# Designing a minibinder against MoaE

The target was molybdopterin guanine dinucleotide biosynthesis protein MoaE, from Euryarchaeota.

Target sequence: MIGDLASENVVLRDPTVDEVIAALPRFEDHYTIEGLVRELKRECGVSRAGAILTFNGIVREWTGTERTDHMDFDDTVDALVESLRREMEAVPGIIGARFYHRKGRLYAGEDITYIALLAEHREEAFAAAIRAIDRLKRELHDVEK

Starting binder: SEEKEKEIQNILGDMKMYARILKLLYPEFAKEFSELIALLNKLQKGDYKAVEEFERKFNKFARKTAGVSSYHDQLMNRIGIRLKVLKELLQ

The predicted pose of the binder on its target:
């Protein structure tokens, strides 16, 4: 983990009670679709918002006759996800975007990714989401095959 | 044997981390959750017959506590999927 000098990676430990208290209620904001939506509304404001769009990607077990029982994701997804988040936020009419992607081994049926968009109108939300998801699938589909 | 041990550790790690949060936010469930962790500790030590009792109690707990928060429900679902994988590895 280059550049992560404050990481507790060297000594992994359970959070203290104080750390949990300091993270509440925001602890859940980063790990659920509902939390990402709350964070968007709180941080970006809703006065110009006319739409919220969310997407929950999951591990598909069956594609035709081909079975996938798990997928593996390493830290390389972080750069792609942040690039796509910024790309969505740059679309005129997108007020804010949040994009969470899990890492490690994910089994069939597990959640992979959460996207949340706050937008002035539904059209830019759908367009931005479709483009980002298509690119995400293209980049990750090639790795999985 | 390495795969099943890895899955037990994955489930146990998730539950131990969450136990601290659950004890703070939902103390009324803390004892029952600790009992689930104790069953996983038995699995980690090689007492694989504990998996049936864990599954029964986990499913009851997950149903009883459904809806307390989105994070809670998400974690229960993740553990449930991984339990299915673990049972296949233990057969």
């Amino acid at each position: 983990m280059i550049g992560d000098l404050a990481s507790e990676n060297v000594v992994l430990r359970d959070p203290t009670v104080d750390e949990v208290i300091a993270a509440l209620p925001r602890f859940e904001d980063h790990y659920t679709i509902e939390g990402l939506v709350r964070e968007l509304k709180r941080e970006c404001g809703v006065s110009r918002a006319g739409a919220i769009l969310t997407f929950n990607g999951i591990v598909r077990e069956w594609t035709g006759t081909e079975r996938t029982d798990h997928m593996d994701f390493d830290d390389t997804v972080d750069a792609l996800v942040e690039s796509l988040r910024r790309e969505m936020e740059a679309v005129p009419g997108i007020i804010g975007a949040r994009f969470y992607h899990r890492k490690g081994r994910l089994y069939a049926g597990e959640d992979i990714t959460y996207i949340a968009l706050l937008a002035e109108h539904r059209e830019e939300a759908f367009a931005a989401a479709i483009r980002a998801i298509d690119r995400l699938k293209r980049e990750l589909h090639d790795v999985e095959k | 044997s390495e795969e099943k041990e890895k899955e037990i550790q994955n489930i146990l790690g998730d539950m131990k981390m969450y136990a601290r949060i659950l004890k703070l936010l939902y103390p009324e469930f803390a004892k029952e959750f600790s009992e689930l962790i104790a069953l996983l500790n038995k699995l980690q030590k090689g007492d694989y017959k504990a998996v049936e009792e864990f599954e029964r109690k986990f499913n009851k707990f997950a149903r009883k506590t459904a809806g307390v928060s989105s994070y809670h429900d998400q974690l229960m679902n993740r553990i449930g999927i991984r339990l299915k994988v673990l049972k296949e590895l233990l057969q």

All structures and outcomes were computed, not measured in experiments.

## 1. Binder Asn77

The first replacement was asparagine 77 to leucine, in helix 4, where asparagine grazed target Gly109. In this binder, it was predicted to reduce binding, so the parent, the best design so far, stayed unchanged. No reliable pose emerged; leucine may have been too hydrophobic for the site.

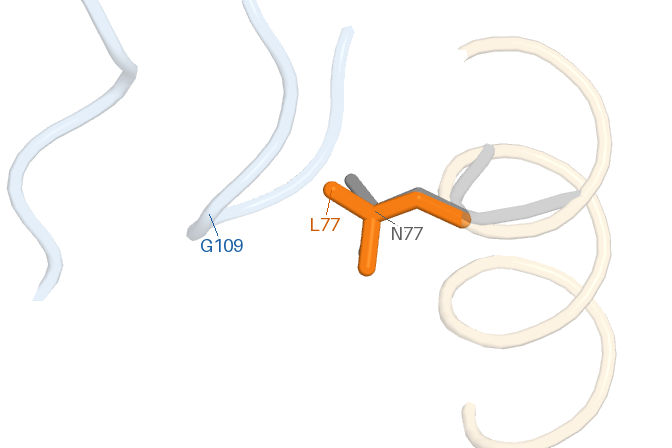
Asparagine 77 (old side chain, gray) to leucine (new, orange), overlaid on the parent's pose beside target Gly109 (blue). The close-ups each come from a single predicted structure, whose polar contacts are dashed; the text follows the consensus of the predictions, so the two can differ.

## 2. Binder Leu25

Leucine 25 to valine shortened a helix 1 residue resting on target Leu24. In silico, affinity appeared about the same, and the parent stayed. The pose shifted and valine met target Thr16, Val17 and Val20, while binder Gln74 lost a hydrogen bond. Gains and losses may have cancelled.

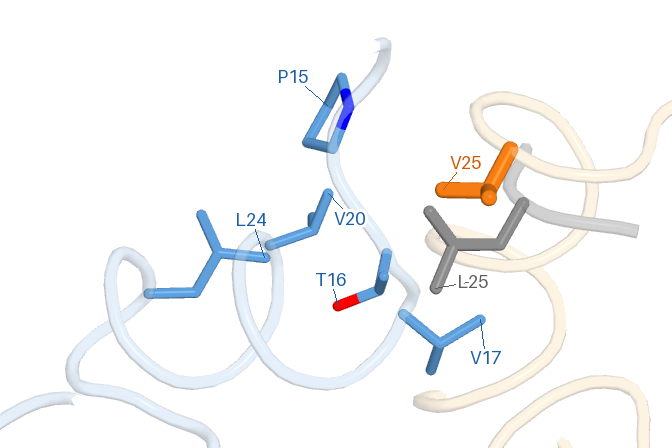
Leucine 25 to valine, with target Thr16, Val17, Val20 and Leu24.

## 3. Binder Ile81 and Arg82

This step paired isoleucine 81 to leucine with arginine 82 to serine, in helix 4. Isoleucine lay against target Gly109 and Glu110. Arginine hydrogen-bonded to the target's Arg105 backbone, leaned on its Tyr107 and formed a salt bridge with its Glu110.

The short version: likely worse binding, so neither was kept. The pose was uncertain. Losing arginine's contacts was a plausible cause, but the two effects could not be separated.

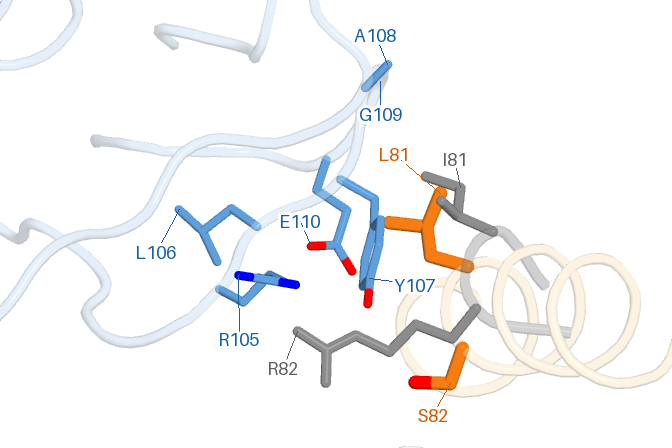
Isoleucine 81 to leucine and arginine 82 to serine, overlaid on the parent's pose near target Arg105 through Glu110.

## 4. Binder Arg78

Arginine 78 to glutamate reversed a helix 4 charge near the similarly positive target Arg102. Compared with the parent, its predicted binding was judged worse, and it was dropped. No dependable pose explained why. Perhaps nearby acidic residues, such as target Glu110, repelled the glutamate.

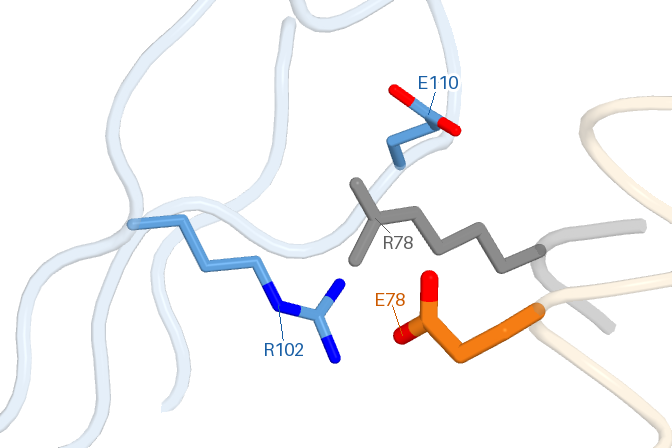
Arginine 78 to glutamate, overlaid on the parent's pose near target Arg102 and Glu110.

## 5. Binder Leu24

Leucine 24 to isoleucine altered a helix 1 residue touching target Val20, Ile21 and Leu24. Binding-wise, the variant was modelled as essentially unchanged, and the parent stayed. Its contacts were uncertain, though similar size and hydrophobicity could explain the tolerance.

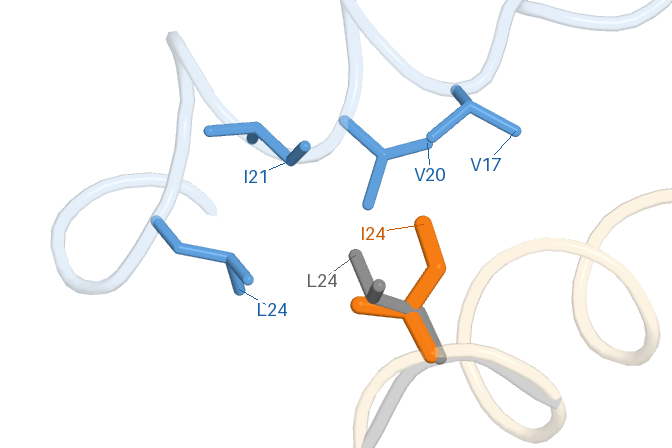
Leucine 24 to isoleucine, overlaid on the parent's pose near target Val20, Ile21 and Leu24.

## 6. Binder Ile21

Isoleucine 21 to valine trimmed a helix 1 residue lying against target Val20 and Phe27. Relative to the parent, it was predicted to bind better, and it became the new parent. Valine touched only target Val20. A smaller side chain may have fitted more easily, but the contacts did not explain the gain.

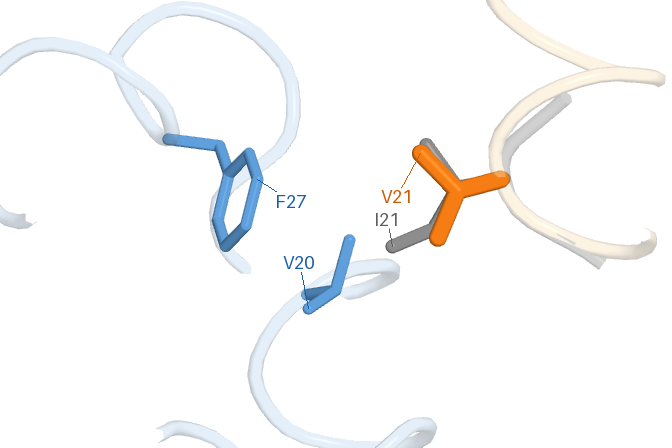
Isoleucine 21 to valine, with target Val20 and Phe27.

## 7. Binder Arg82

Arginine 82 to threonine changed only the residue contacting target Arg105, Tyr107 and Glu110. In this binder, it sharply reduced predicted binding and was discarded. No trustworthy pose was found. Threonine presumably lacked the reach and charge for arginine's interactions.

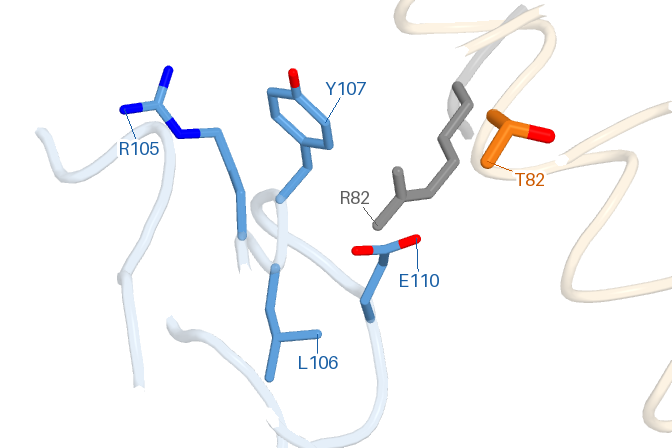
Arginine 82 to threonine, overlaid on the parent's pose near target Arg105, Tyr107 and Glu110.

## 8. Binder Gln74 and Arg82

Glutamine 74 to phenylalanine accompanied arginine 82 to serine, both in helix 4. Glutamine touched target Thr32 and hydrogen-bonded to target Tyr114 and the Tyr31 backbone; arginine bridged to target Glu110.

In silico, the pair lowered expected affinity greatly and was dropped. The variant could not be placed reliably. Either replacement could have removed important polar contacts.

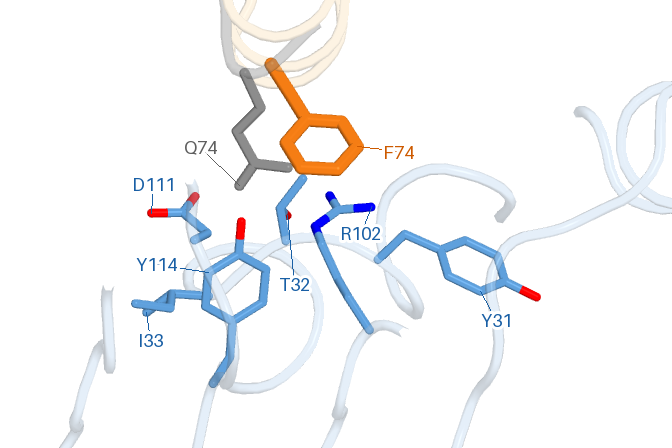
Glutamine 74 to phenylalanine, overlaid on the parent's pose near target Tyr31, Thr32 and Tyr114.

## 9. Binder Gln74

Glutamine 74 to arginine changed only the partner of target Tyr31, Thr32 and Tyr114. The short version: far worse predicted binding, so glutamine stayed. The new contacts were unresolved, but a longer, charged side chain probably could not reproduce the amide's hydrogen bonds.

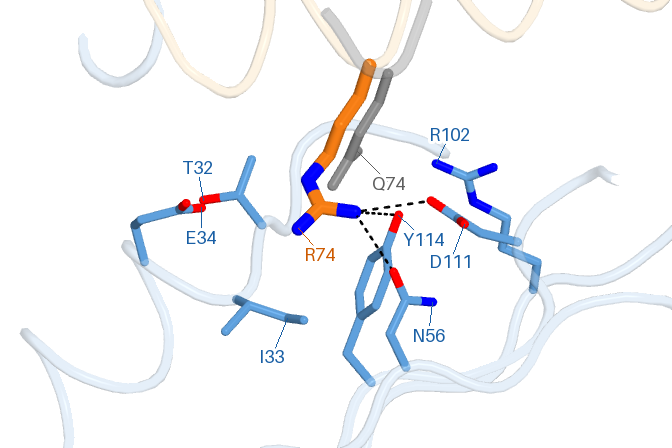
Glutamine 74 to arginine, with target Thr32, Arg102 and Tyr114.

## 10. Binder Arg82

Arginine 82 to asparagine again altered the link to target Arg105, Tyr107 and Glu110. Against the parent, its computed binding was judged far worse, and it was rejected. The pose was unclear. As with threonine, polarity apparently could not substitute for length and positive charge.

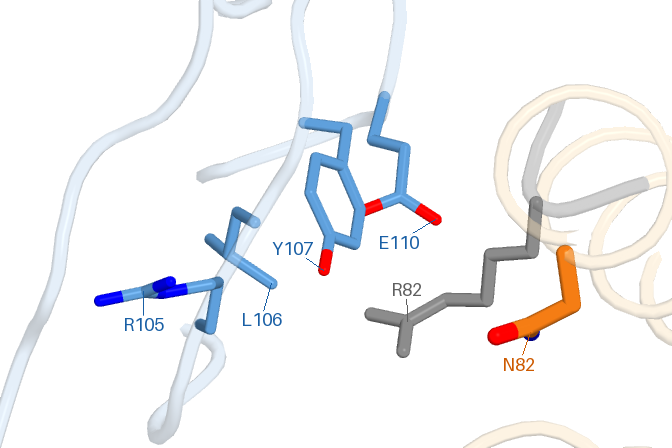
Arginine 82 to asparagine, overlaid on the parent's pose near target Arg105, Tyr107 and Glu110.

## 11. Binder Ser70

Serine 70 to asparagine enlarged a helix 4 residue that touched target Thr32 and hydrogen-bonded to target Glu34. Binding-wise, the variant was predicted to be impaired, so serine stayed. With no reliable pose, crowding by the larger amide was only a possibility.

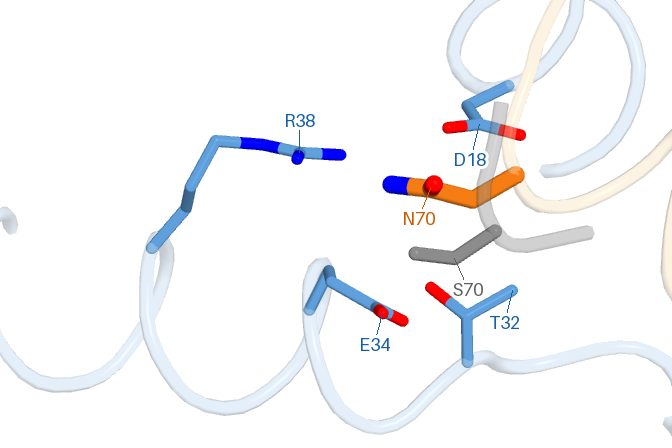
Serine 70 to asparagine, with target Thr32 and Glu34.

## 12. Binder Ile81 and Arg82

Isoleucine 81 to arginine and arginine 82 to tryptophan changed the pair facing target Arg105, Tyr107, Gly109 and Glu110. Relative to the parent, this variant was expected to bind far worse and was discarded. Its placement was uncertain. An arginine next door apparently did not stand in for the original, though neither replacement was isolated.

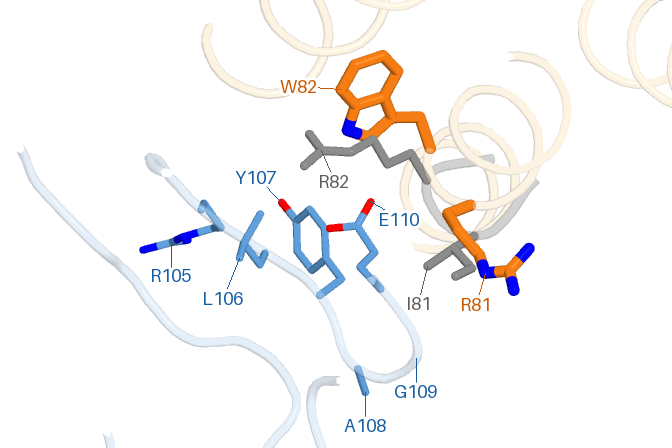
Isoleucine 81 to arginine and arginine 82 to tryptophan, overlaid on the parent's pose near target Arg105 through Glu110.

## 13. Binder Ser34

Serine 34 to aspartate changed a helix 2 residue with no lasting target contact. In this binder, it boosted predicted binding and was carried forward.

Aspartate made no lasting contact either, but the pose shifted. Binder Glu7 gained a salt bridge to target Arg105, and binder Ile11 and Tyr18 met target Tyr107 and Phe27, respectively, while some packing against target Thr32 was lost. The benefit seemed indirect, and its mechanism was unclear.

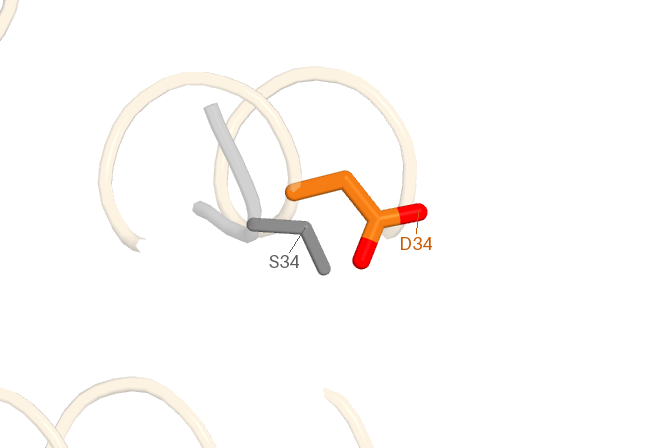
Serine 34 to aspartate, with the old binder overlaid on the new pose and no target residue close enough to draw.

## 14. Binder Glu7 and Arg82

Glutamate 7 to aspartate, in helix 1, accompanied arginine 82 to glutamine. Both old residues contacted target Arg105 and Tyr107, and arginine also bridged to target Glu110. In silico, the pair lowered expected affinity and was dropped.

Aspartate kept the salt bridge to target Arg105, while glutamine made only a hydrogen bond to target Glu110. Both shorter residues lost target Tyr107, so either could have contributed.

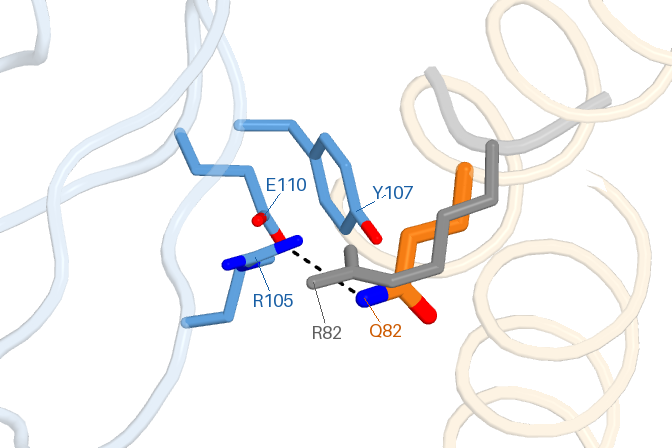
Arginine 82 to glutamine, with target Arg105, Tyr107 and Glu110.

## 15. Binder Glu28 and Asn77

This step combined glutamate 28 to glutamine with asparagine 77 to arginine. The glutamate, in a loop, brushed target Ala6 and Leu12; the asparagine now had no persistent contact. The short version: better predicted binding, and both entered the parent.

Glutamine only grazed target Leu12, whereas arginine hydrogen-bonded to the target's Gly109 backbone. Binder Ser69 and Arg78 gained hydrogen bonds to target Asp14 and the Asp29 backbone, respectively, though Arg78 lost one to target Tyr114. Unlike the earlier leucine, arginine offered a long hydrogen-bond donor, which may have helped, but it was not tested alone.

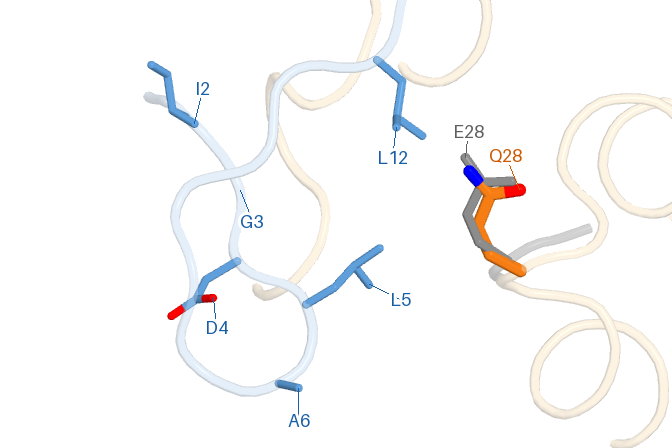
Glutamate 28 to glutamine, with target Ala6 and Leu12.

## 16. Binder Val68 and Glu88

Valine 68 to alanine, in a loop, accompanied glutamate 88 to glutamine, in helix 4. Valine touched target Leu12, their backbones hydrogen-bonded, while glutamate skimmed target Arg67. Predicted binding was judged about equivalent to that of the parent, which stayed.

Alanine kept both interactions and also met target Val10; glutamine had no stable contact. The backbone bond probably depended little on this side chain's size.

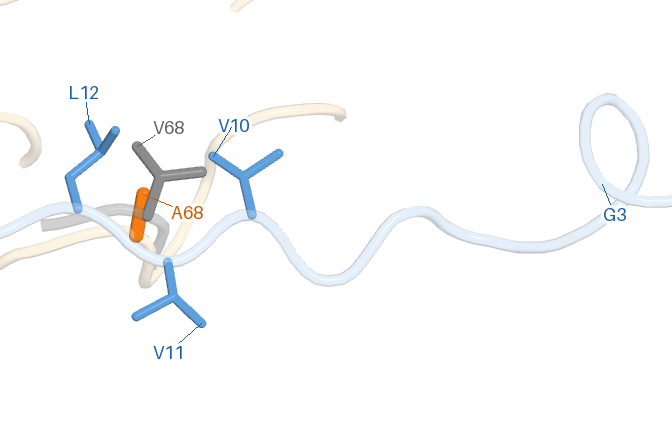
Valine 68 to alanine, with target Val10 and Leu12.

## 17. Binder Met17 and Asp47

Methionine 17 to glutamate came with aspartate 47 to glutamate. Methionine, in helix 1, rested on target Phe27; the loop aspartate had no regular target partner. Binding-wise, the variant was predicted to be improved, and both replacements were kept.

Binder Glu17 still touched target Phe27, and binder Glu47 remained unengaged. Binder Tyr26 and Tyr71 gained hydrogen bonds to the target backbone at Arg13 and Asp29, respectively, while binder Arg78 lost its bond to the latter. These adjustments may have helped, but neither replacement could be credited alone.

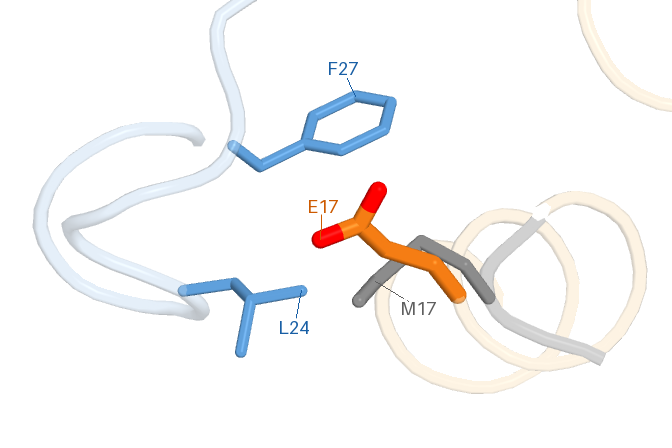
Methionine 17 to glutamate, with target Leu24 and Phe27.

## 18. Binder Ile11

Isoleucine 11 to tryptophan enlarged a helix 1 residue lying against target Tyr107. Relative to the parent, it was predicted to bind far worse and was rejected.

Tryptophan touched and hydrogen-bonded to target Tyr107, but binder Glu7 lost its own bond to that tyrosine, and binder Tyr18 lost one to target Arg102. The bulky ring probably disturbed more than it added.

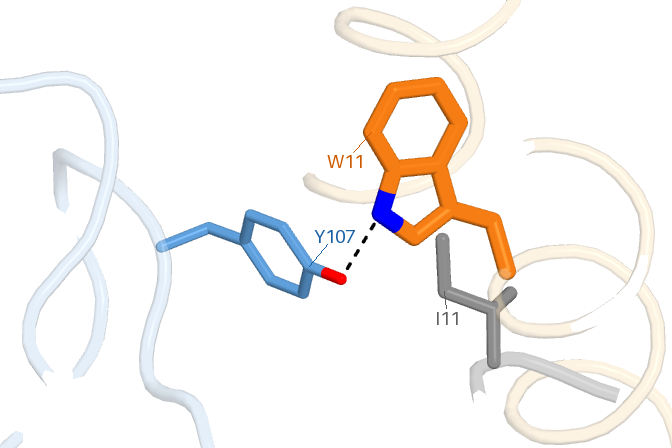
Isoleucine 11 to tryptophan, with target Tyr107.

## What the predictions favored

The best design came from step 17 and carried Glu17, Val21, Gln28, Asp34, Glu47 and Arg77. Its predicted binding was far better than the starting binder's, with a confidently modelled interface.

Final binder: SEEKEKEIQNILGDMKEYARVLKLLYPQFAKEFDELIALLNKLQKGEYKAVEEFERKFNKFARKTAGVSSYHDQLMRRIGIRLKVLKELLQ

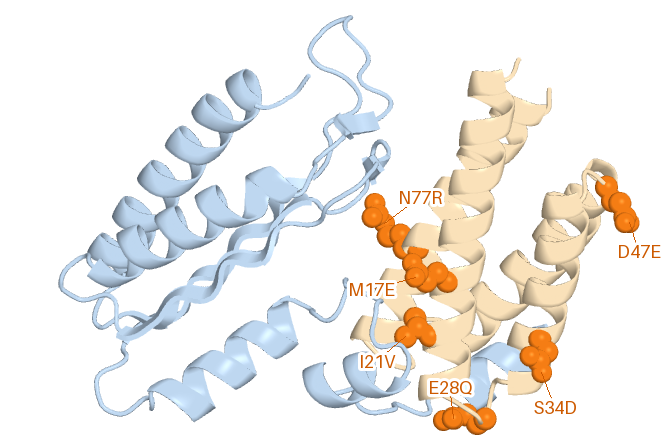
The final complex, with the target pale blue, the binder pale orange and side chains differing from the start as orange spheres.

On binder helix 4, the predictions favored specific polar side chains: a small serine at 70 for target Glu34, glutamine at 74 for target Tyr31 and Tyr114, and arginine at 82 for target Arg105, Tyr107 and Glu110. Arginine also suited position 78, ending in a salt bridge with target Asp29, and possibly position 77.

On binder helix 1, they favored modest aliphatic residues at 21, 24 and 25 against the target patch from Val20 to Phe27, with binder Glu7 and Ile11 beside target Tyr107. Binder position 68 bonded through its backbone and appeared to accept valine or alanine.

The predictions argued against replacing binder Gln74 or Arg82, and against tryptophan at 11, asparagine at 70, leucine at 77 or glutamate at 78.